Editing a minibinder against gamma-soluble NSF attachment protein

The target, gamma-soluble NSF attachment protein from Chloroflexota: MNNVKPISLADQAKLEYEKGNFAVAARMFSQAAQAFTAAKDELKAAEMKNNQSVALLQSGNAKEALQVTEGTEEIFRQAGDLKRQAMAVGNRAAALEGLKQWREALAEYDRAASLFEQAGEGDMHSMVRKTAANLNLKLGRMTDSQMDVLDSLRLTEKPTFAQRILKFLLRIGIIR

The starting binder, 80 residues long: SLEEIMREFAEYVETLSPEEREQLRRKALDYLEDLAENGPELSPEQNEQRFRQFLEAVKRYFANGGKGFSFPMRRFFIIQ

Co-folded model of the target and the binder:
Amino acid sequence: MNNVKPISLADQAKLEYEKGNFAVAARMFSQAAQAFTAAKDELKAAEMKNNQSVALLQSGNAKEALQVTEGTEEIFRQAGDLKRQAMAVGNRAAALEGLKQWREALAEYDRAASLFEQAGEGDMHSMVRKTAANLNLKLGRMTDSQMDVLDSLRLTEKPTFAQRILKFLLRIGIIR
Amino acid sequence: SLEEIMREFAEYVETLSPEEREQLRRKALDYLEDLAENGPELSPEQNEQRFRQFLEAVKRYFANGGKGFSFPMRRFFIIQ
């Protein structure tokens, strides 16, 4: 068997991920992680495990996604890489949310936001803060509310893409 | 095109049970909220692709007996 180059597997996995082939991407990220581990490149192996967890989340496997993130944050922390540490924490939070472990997910989203802020990653910080706020809103509301969605979309008088989708979903009776 | 996706979506919804339509309602509201907040940052083509991805995620969800809904409404961080 050829000694498969981990960076080539990683590039192929990213391509499959961008195509939406999430299960394939997850398998390729797993193979890349194993190859980097065999090459004693802990940092690159952790990067591949992080990306594997995202592909698993996107393919509907939140439990497996959570499992593969174990240890990745600590590797980034030991390397002093606040940005990658924050990314790993944020992805862990998304896995916890997928498992409906709401309080744990919120705690991890808050931690990721703090790490992104410390890393100077303002855009990622803002994205995670919005994600946590949306989850808090869902937890504070036990029932669906069409009025909250409609109120948000009524901020614009011109038809937007979102207004067209809202009108469609109302027309076919999915939302009221 | 958006019209094609909408037609396909409407046809698919007709195959769903009332219970499945109720589950879809919550997912559709979550999608709309994400779209309202994040959609203006995307091109029209990107928004159409995301709407198709939403339909496909819904189809996968119900095909799997209502398990494993996976549509990126959360922010995921791929390391390049």

The site has two parts. The binder's three helices gather around a hydrophobic stretch of the target, from Phe161 to Ile175. Its tail, a loop, lies across target helices bearing Asn50, Asn51, Val54, Met87 and Asn91. Every structure and binding outcome here is computed rather than measured.

Each step edits the baseline, the best design so far. Edited residues belong to the binder, and the residues they touch belong to the target.

1. Arg21 touches Ile174, Asn38 grazes Lys130, and Ile79 sits in a pocket including target Phe76 and Met87. Which direction does binding move with methionine in place of Arg21, tryptophan in place of Asn38 and glutamine in place of Ile79? Prediction: Sharply downward. Met21 and Gln79 keep the old contacts, while Trp38 finds no steady partner. Burying a polar amide at 79 may be part of the cost.

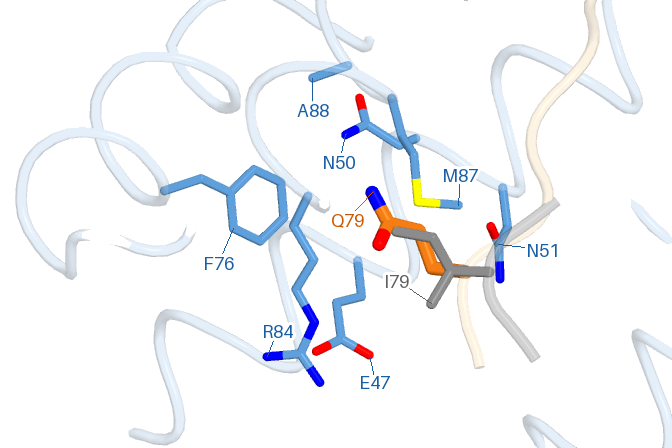
Glutamine (orange) in place of Ile79 (gray), with target residues (blue) including Asn51, Phe76 and Met87. Each close-up shows one of several predicted models, with close polar atoms joined by dashes; the discussion ignores those that don't recur across predictions.

2. Met6 touches Phe168, binder Phe76 covers Val54, Leu57, Gln58 and Ala94, and Ile79 occupies its pocket. What do glutamine in place of Met6, arginine in place of Phe76 and leucine in place of Ile79 do to binding? Prediction: They impair it greatly. Gln6 and Leu79 retain their partners, but Arg76 keeps only Val54. Losing the ring from a largely nonpolar patch probably contributes.

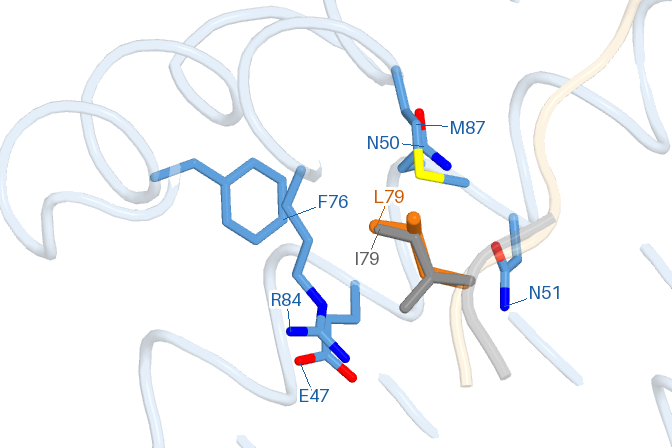
Leucine in place of Ile79, beside target Asn50, Phe76 and Met87.

3. In the second helix, Arg26 has no steady partner and Glu37 grazes Lys130 and Asn134. Would ordering valine in place of Arg26 and leucine in place of Glu37 give a better binder? Prediction: Yes, a better binder, which becomes the baseline. Val26 makes no lasting contact, Leu37 only brushes Lys130, and binder Met6 gains Ile165. These small changes do not readily explain the improvement.

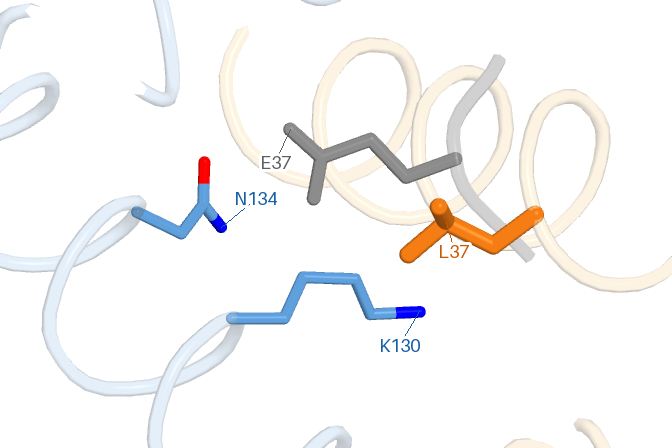
Leucine in place of Glu37, near target Lys130 and Asn134.

4. Val13 touches Ile174, Leu29 touches Ile175, and Gly68 grazes Gln58. Do phenylalanine in place of Val13, tyrosine in place of Leu29 and alanine in place of Gly68 undermine what the baseline does well? Prediction: No, they build on it, and all three are carried forward. Phe13 adds Gly173. Tyr29 adds Leu137, Lys138 and a backbone hydrogen bond with Asn134, while Ala68 has no steady partner. Binder Arg25 also gains a hydrogen bond to the backbone of Lys138. The larger rings plausibly extend the packed surface, though no edit is tested alone.

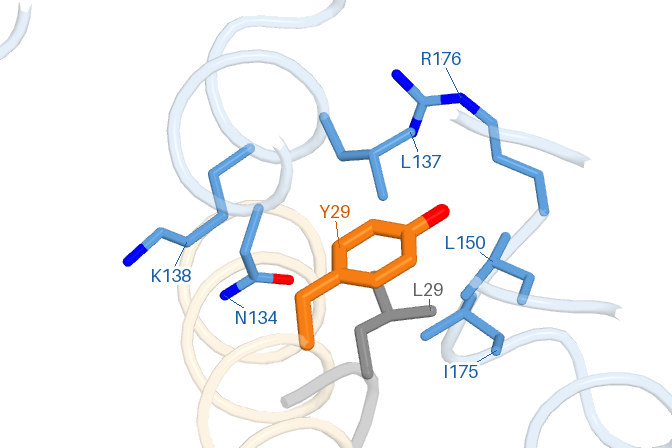
Tyrosine in place of Leu29, among target Asn134, Leu137, Lys138 and Ile175.

5. Leu2 touches Phe161 and Arg164, Tyr29 spans Leu137, Lys138 and Ile175, and Ile78 rests on Tyr17, Asn51 and Val54. Which way does binding move with tryptophan in place of Leu2, glutamine in place of Tyr29 and tyrosine in place of Ile78? Prediction: Steeply downward. The binder cannot be placed reliably, so there are no trustworthy contacts to explain the drop.

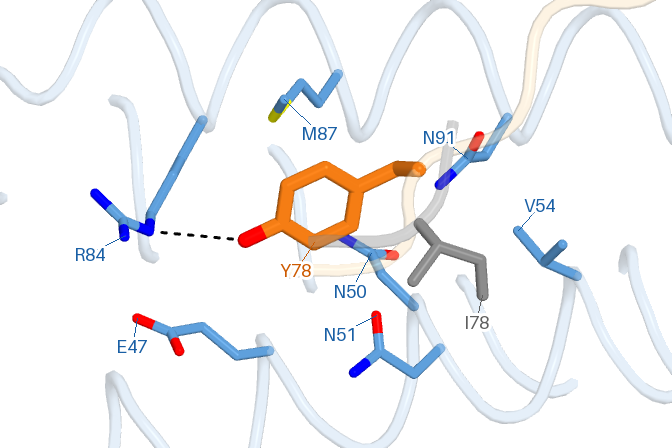
Tyrosine in place of Ile78, with target Asn51, Val54 and Met87.

6. Phe9, in the first helix, lies against Phe168 and Ile174, and the pocket around Ile79 includes Glu47. What happens to binding with proline in place of Phe9 and glutamate in place of Ile79? Prediction: It is severely impaired. No dependable arrangement emerges. Proline could break the helix, and a carboxylate may be costly to bury near target Glu47.

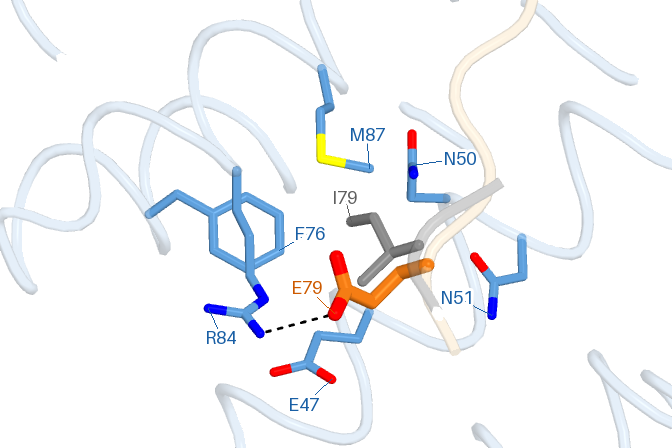
Glutamate in place of Ile79, with target Glu47, Arg84 and Met87.

7. Glu22 forms a salt bridge with Arg176, Leu35 touches Phe161, Ala162 and Ile165, and Leu37 grazes Met127. Would arginine in place of Glu22, isoleucine in place of Leu35 and valine in place of Leu37 make a better binder? Prediction: No, a much worse one. Ile35 keeps its partners and Val37 reaches Lys130 and Asn134, but the salt bridge disappears. Charge reversal may hurt, as may two beta-branched residues, which suit helices less well than leucine.

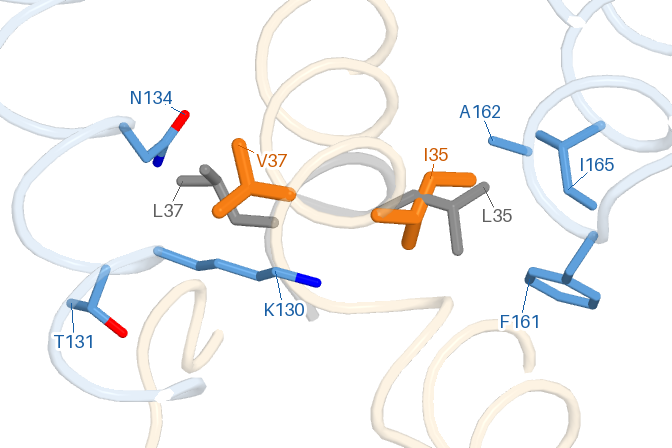
Isoleucine and valine in place of Leu35 and Leu37, near target Lys130, Phe161 and Ile165, with the old binder overlaid on the new pose.

8. Leu35 and Glu48 both touch Phe161, and Ile78 meets Tyr17, Asn51 and Val54. Do tyrosine in place of Leu35, methionine in place of Glu48 and tyrosine in place of Ile78 undermine the baseline? Prediction: Yes, badly. The binder's placement becomes uncertain. Tyr78 is shared with step 5, hinting that its ring is too bulky here, although other edits accompany it both times.

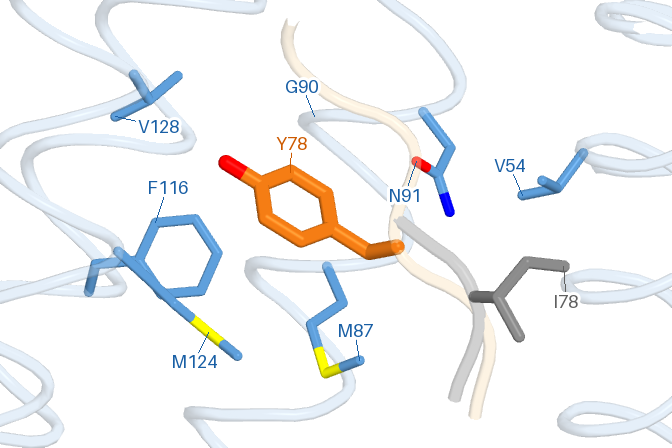
Tyrosine in place of Ile78, with target Met87, Asn91 and Phe116.

9. Met6 touches Ile165 and Phe168, and binder Phe76 covers the patch around Leu57. Where does binding go with isoleucine in place of Met6 and threonine in place of Phe76? Prediction: Far downward. Ile6 loses Ile165, and Thr76 holds only Val54. As with arginine in step 2, the replacement seems unable to match the ring's broad nonpolar face.

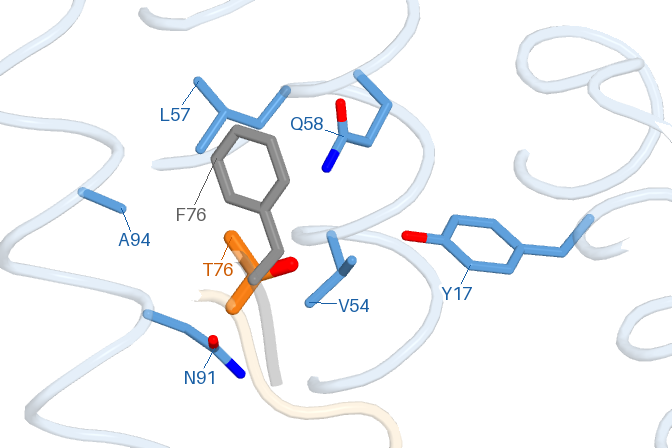
Threonine in place of Phe76, beside target Val54, Leu57, Gln58 and Ala94.

10. Ala10 touches Phe168 and Ile172, Tyr29 spans Leu137, Lys138 and Ile175, and Met73 makes a backbone hydrogen bond with Gln58. What do glycine in place of Ala10, glutamate in place of Tyr29 and valine in place of Met73 do to binding? Prediction: They weaken it greatly. Only glancing contacts remain, with Phe168, Ile175 and Gln58 respectively. Lost packing probably matters, and glycine may also loosen the first helix.

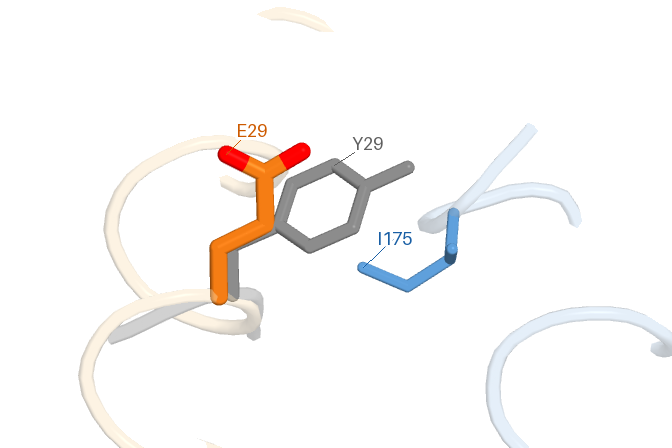
Glutamate in place of Tyr29, near target Ile175, with the old binder overlaid on the new pose.

11. Met6 lies against Ile165 and Phe168, and Val26 touches Lys138 in the current baseline. Would ordering proline in place of Met6 and aspartate in place of Val26 give a better binder? Prediction: No, a far worse binder. Neither new residue holds a contact, and binder Phe9 loses Phe168 and Ile174. Proline lacks the backbone hydrogen that helices use for bonding, so it may distort this segment.

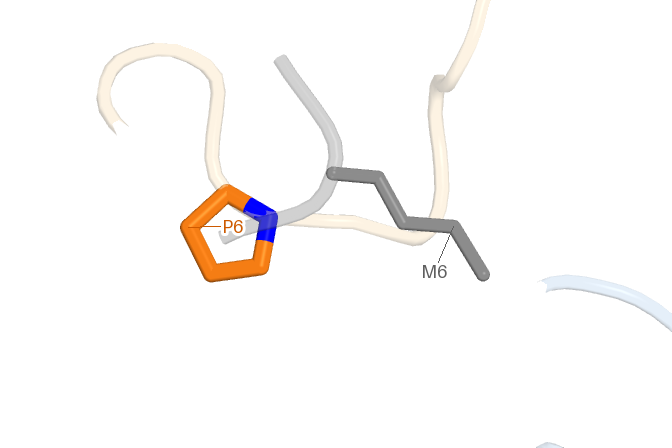
Proline in place of Met6, with the old binder overlaid on the new pose and no target residue near enough to draw.

12. Ala10 touches Phe168 and Ile172, and Glu22 pairs with Arg176. Phe77 nestles among Met87, Gly90, Phe116 and Met124, with backbone hydrogen bonds to Asn50 and Asn91. Do methionine in place of Ala10, phenylalanine in place of Glu22 and tyrosine in place of Phe77 undermine the baseline? Prediction: Yes, severely. Met10 loses Phe168, the salt bridge goes, and the tail slips by one residue: Tyr77 takes the patch binder Phe76 held, while Ile78 moves to Met87 and Asn91. The slip suggests that the pocket accommodates an added hydroxyl poorly.

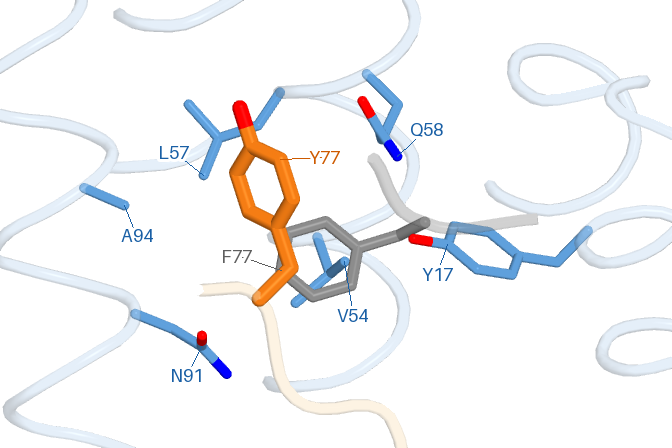
Tyrosine in place of Phe77, near target Val54, Leu57 and Ala94, with the old binder overlaid on the new pose.

13. Leu35 and Asn47 both touch Phe161, and Met73 bonds with Gln58. Which direction does binding move with isoleucine in place of Leu35, serine in place of Asn47 and valine in place of Met73? Prediction: Downward. Ile35 and Ser47 keep their partners, but Val73 loses the backbone hydrogen bond, and binder Arg75 loses its bond to Tyr109. A looser hold on the tail may be responsible.

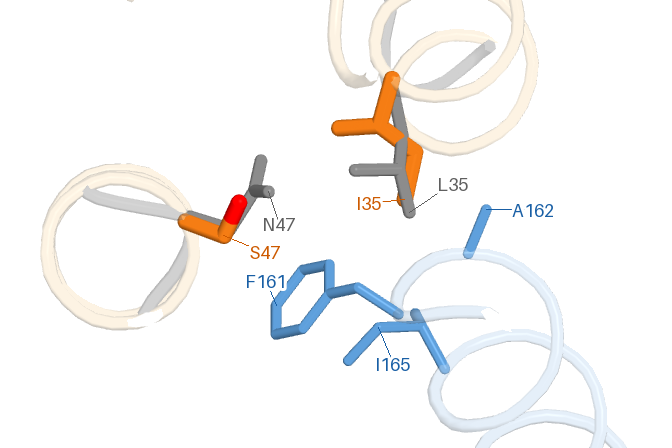
Isoleucine and serine in place of Leu35 and Asn47, near target Phe161, Ala162 and Ile165, with the old binder overlaid on the new pose.

14. Glu3 grazes Arg164, Ala10 touches Phe168 and Ile172, and Arg75 has a salt bridge with Glu97 and a hydrogen bond with Tyr109. How do tryptophan in place of Glu3, methionine in place of Ala10 and glutamine in place of Arg75 affect binding? Prediction: They impair it heavily. The binder shifts, Trp3 has no steady partner, and Gln75 trades both polar links for contact with Met127. Met10 again loses Phe168, so crowding there may compound the lost charge.

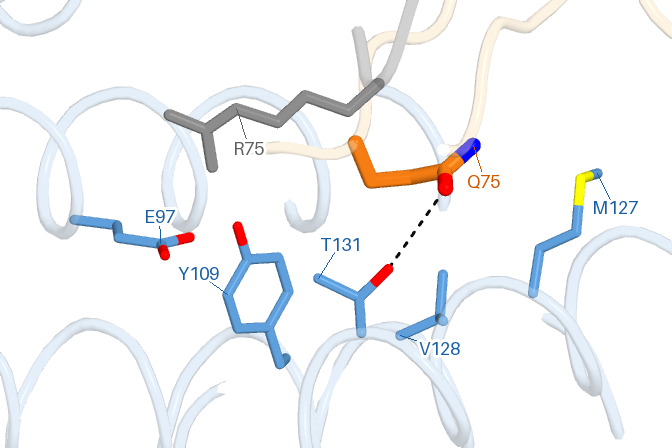
Glutamine in place of Arg75, beside target Glu97, Tyr109 and Met127.

15. Arg25 bonds to the backbone of Lys138 and lies along Ile174, Ile175 and Arg176. Leu37 grazes Met127, and Ile78 meets Tyr17, Asn51 and Val54. Would aspartate in place of Arg25, tryptophan in place of Leu37 and glutamine in place of Ile78 make a better binder? Prediction: No, a much poorer one. Asp25 forms a salt bridge with Arg176, Trp37 reaches Lys130, and Gln78 keeps the same neighbours. The new bridge apparently cannot repay arginine's lost contacts and a more polar residue at 78.

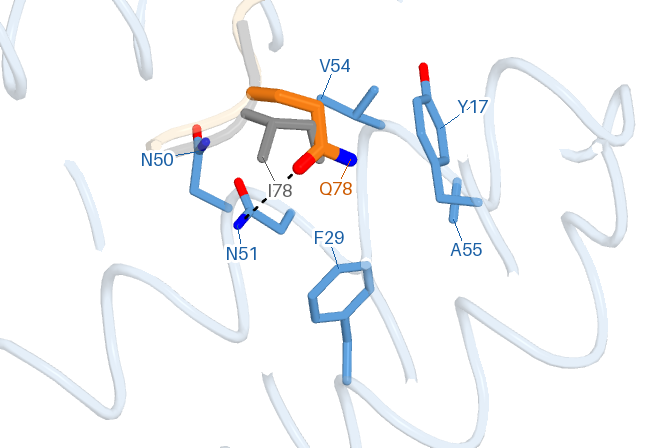
Glutamine in place of Ile78, beside target Tyr17, Asn51 and Val54.

16. Leu35 touches Phe161, Ala162 and Ile165, Pro40 has no steady partner, and Ile78 meets Tyr17, Asn51 and Val54. Do phenylalanine in place of Leu35, tyrosine in place of Pro40 and valine in place of Ile78 undermine the baseline? Prediction: Yes, greatly. Tyr40 gains Asp123 and Met127, but Phe35 loses Ile165 and Val78 loses Asn51. Shape seems to count at 35 and 78, even among hydrophobic residues.

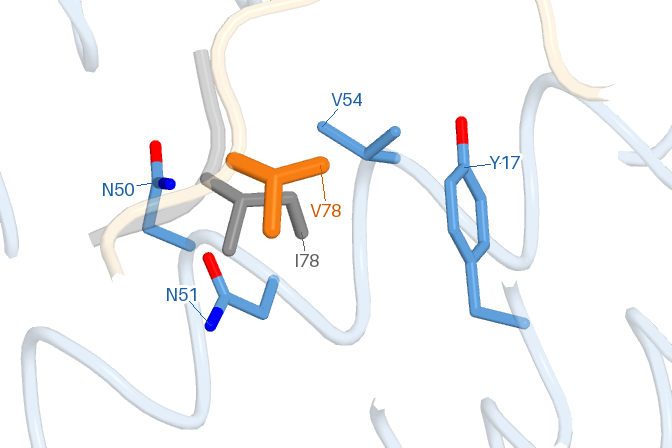
Valine in place of Ile78, beside target Tyr17, Asn51 and Val54.

17. Met6 touches Ile165 and Phe168, and Tyr31 also touches Ile165. Which way does binding move with arginine in place of Met6 and phenylalanine in place of Tyr31? Prediction: Sharply downward. Phe31 keeps its contact, whereas Arg6 loses Ile165 and sits close to target Arg164 and Arg171. Repulsion between positive charges is a likely contributor.

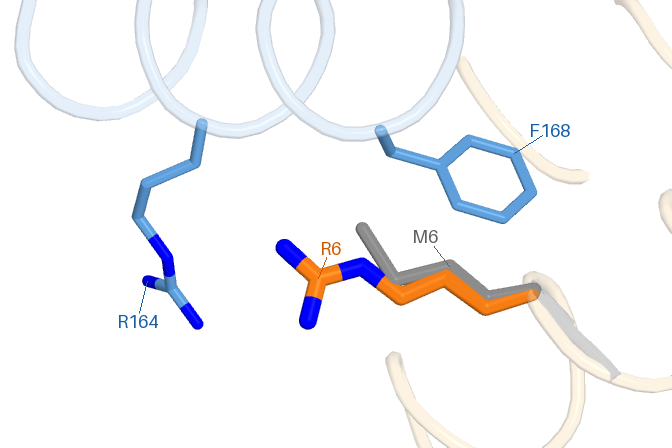
Arginine in place of Met6, near target Arg164 and Phe168, with the old binder overlaid on the new pose.

The best design overall comes from step 4 and is predicted to bind far better than the start. It carries Val26 and Leu37 from step 3, plus Phe13, Tyr29 and Ala68.

Its sequence: SLEEIMREFAEYFETLSPEEREQLRVKAYDYLEDLALNGPELSPEQNEQRFRQFLEAVKRYFANGGKAFSFPMRRFFIIQ

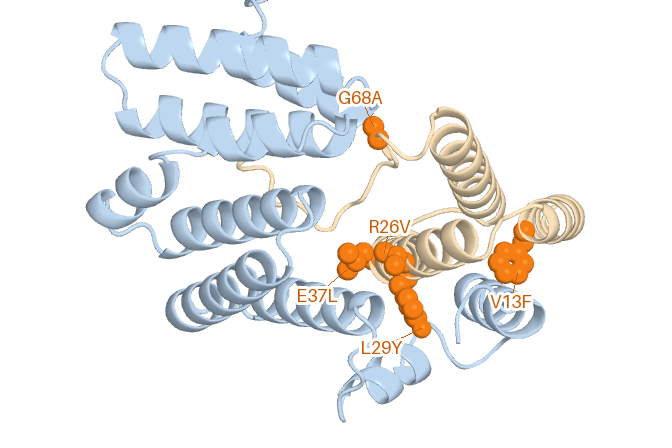
The final complex, with the target pale blue, the binder pale orange and side chains that differ from the start as orange spheres.

What the predictions favor is a grip on both parts of the site, though each positional preference is inferred from grouped edits. In the binder's tail, they favor phenylalanine at 76 and 77, isoleucine at 78 and 79, arginine at 75 facing target Glu97, and a preserved backbone bond at Met73. In its helices, they favor methionine at 6, small alanine at 10, leucine at 35 and aromatic rings at 9, 13 and 29 around the target's hydrophobic stretch, with binder Glu22 and Arg25 supplying polar links. They argue against proline in the first helix, positive charge at 6 or 22, and polar or resized side chains at 76 through 79.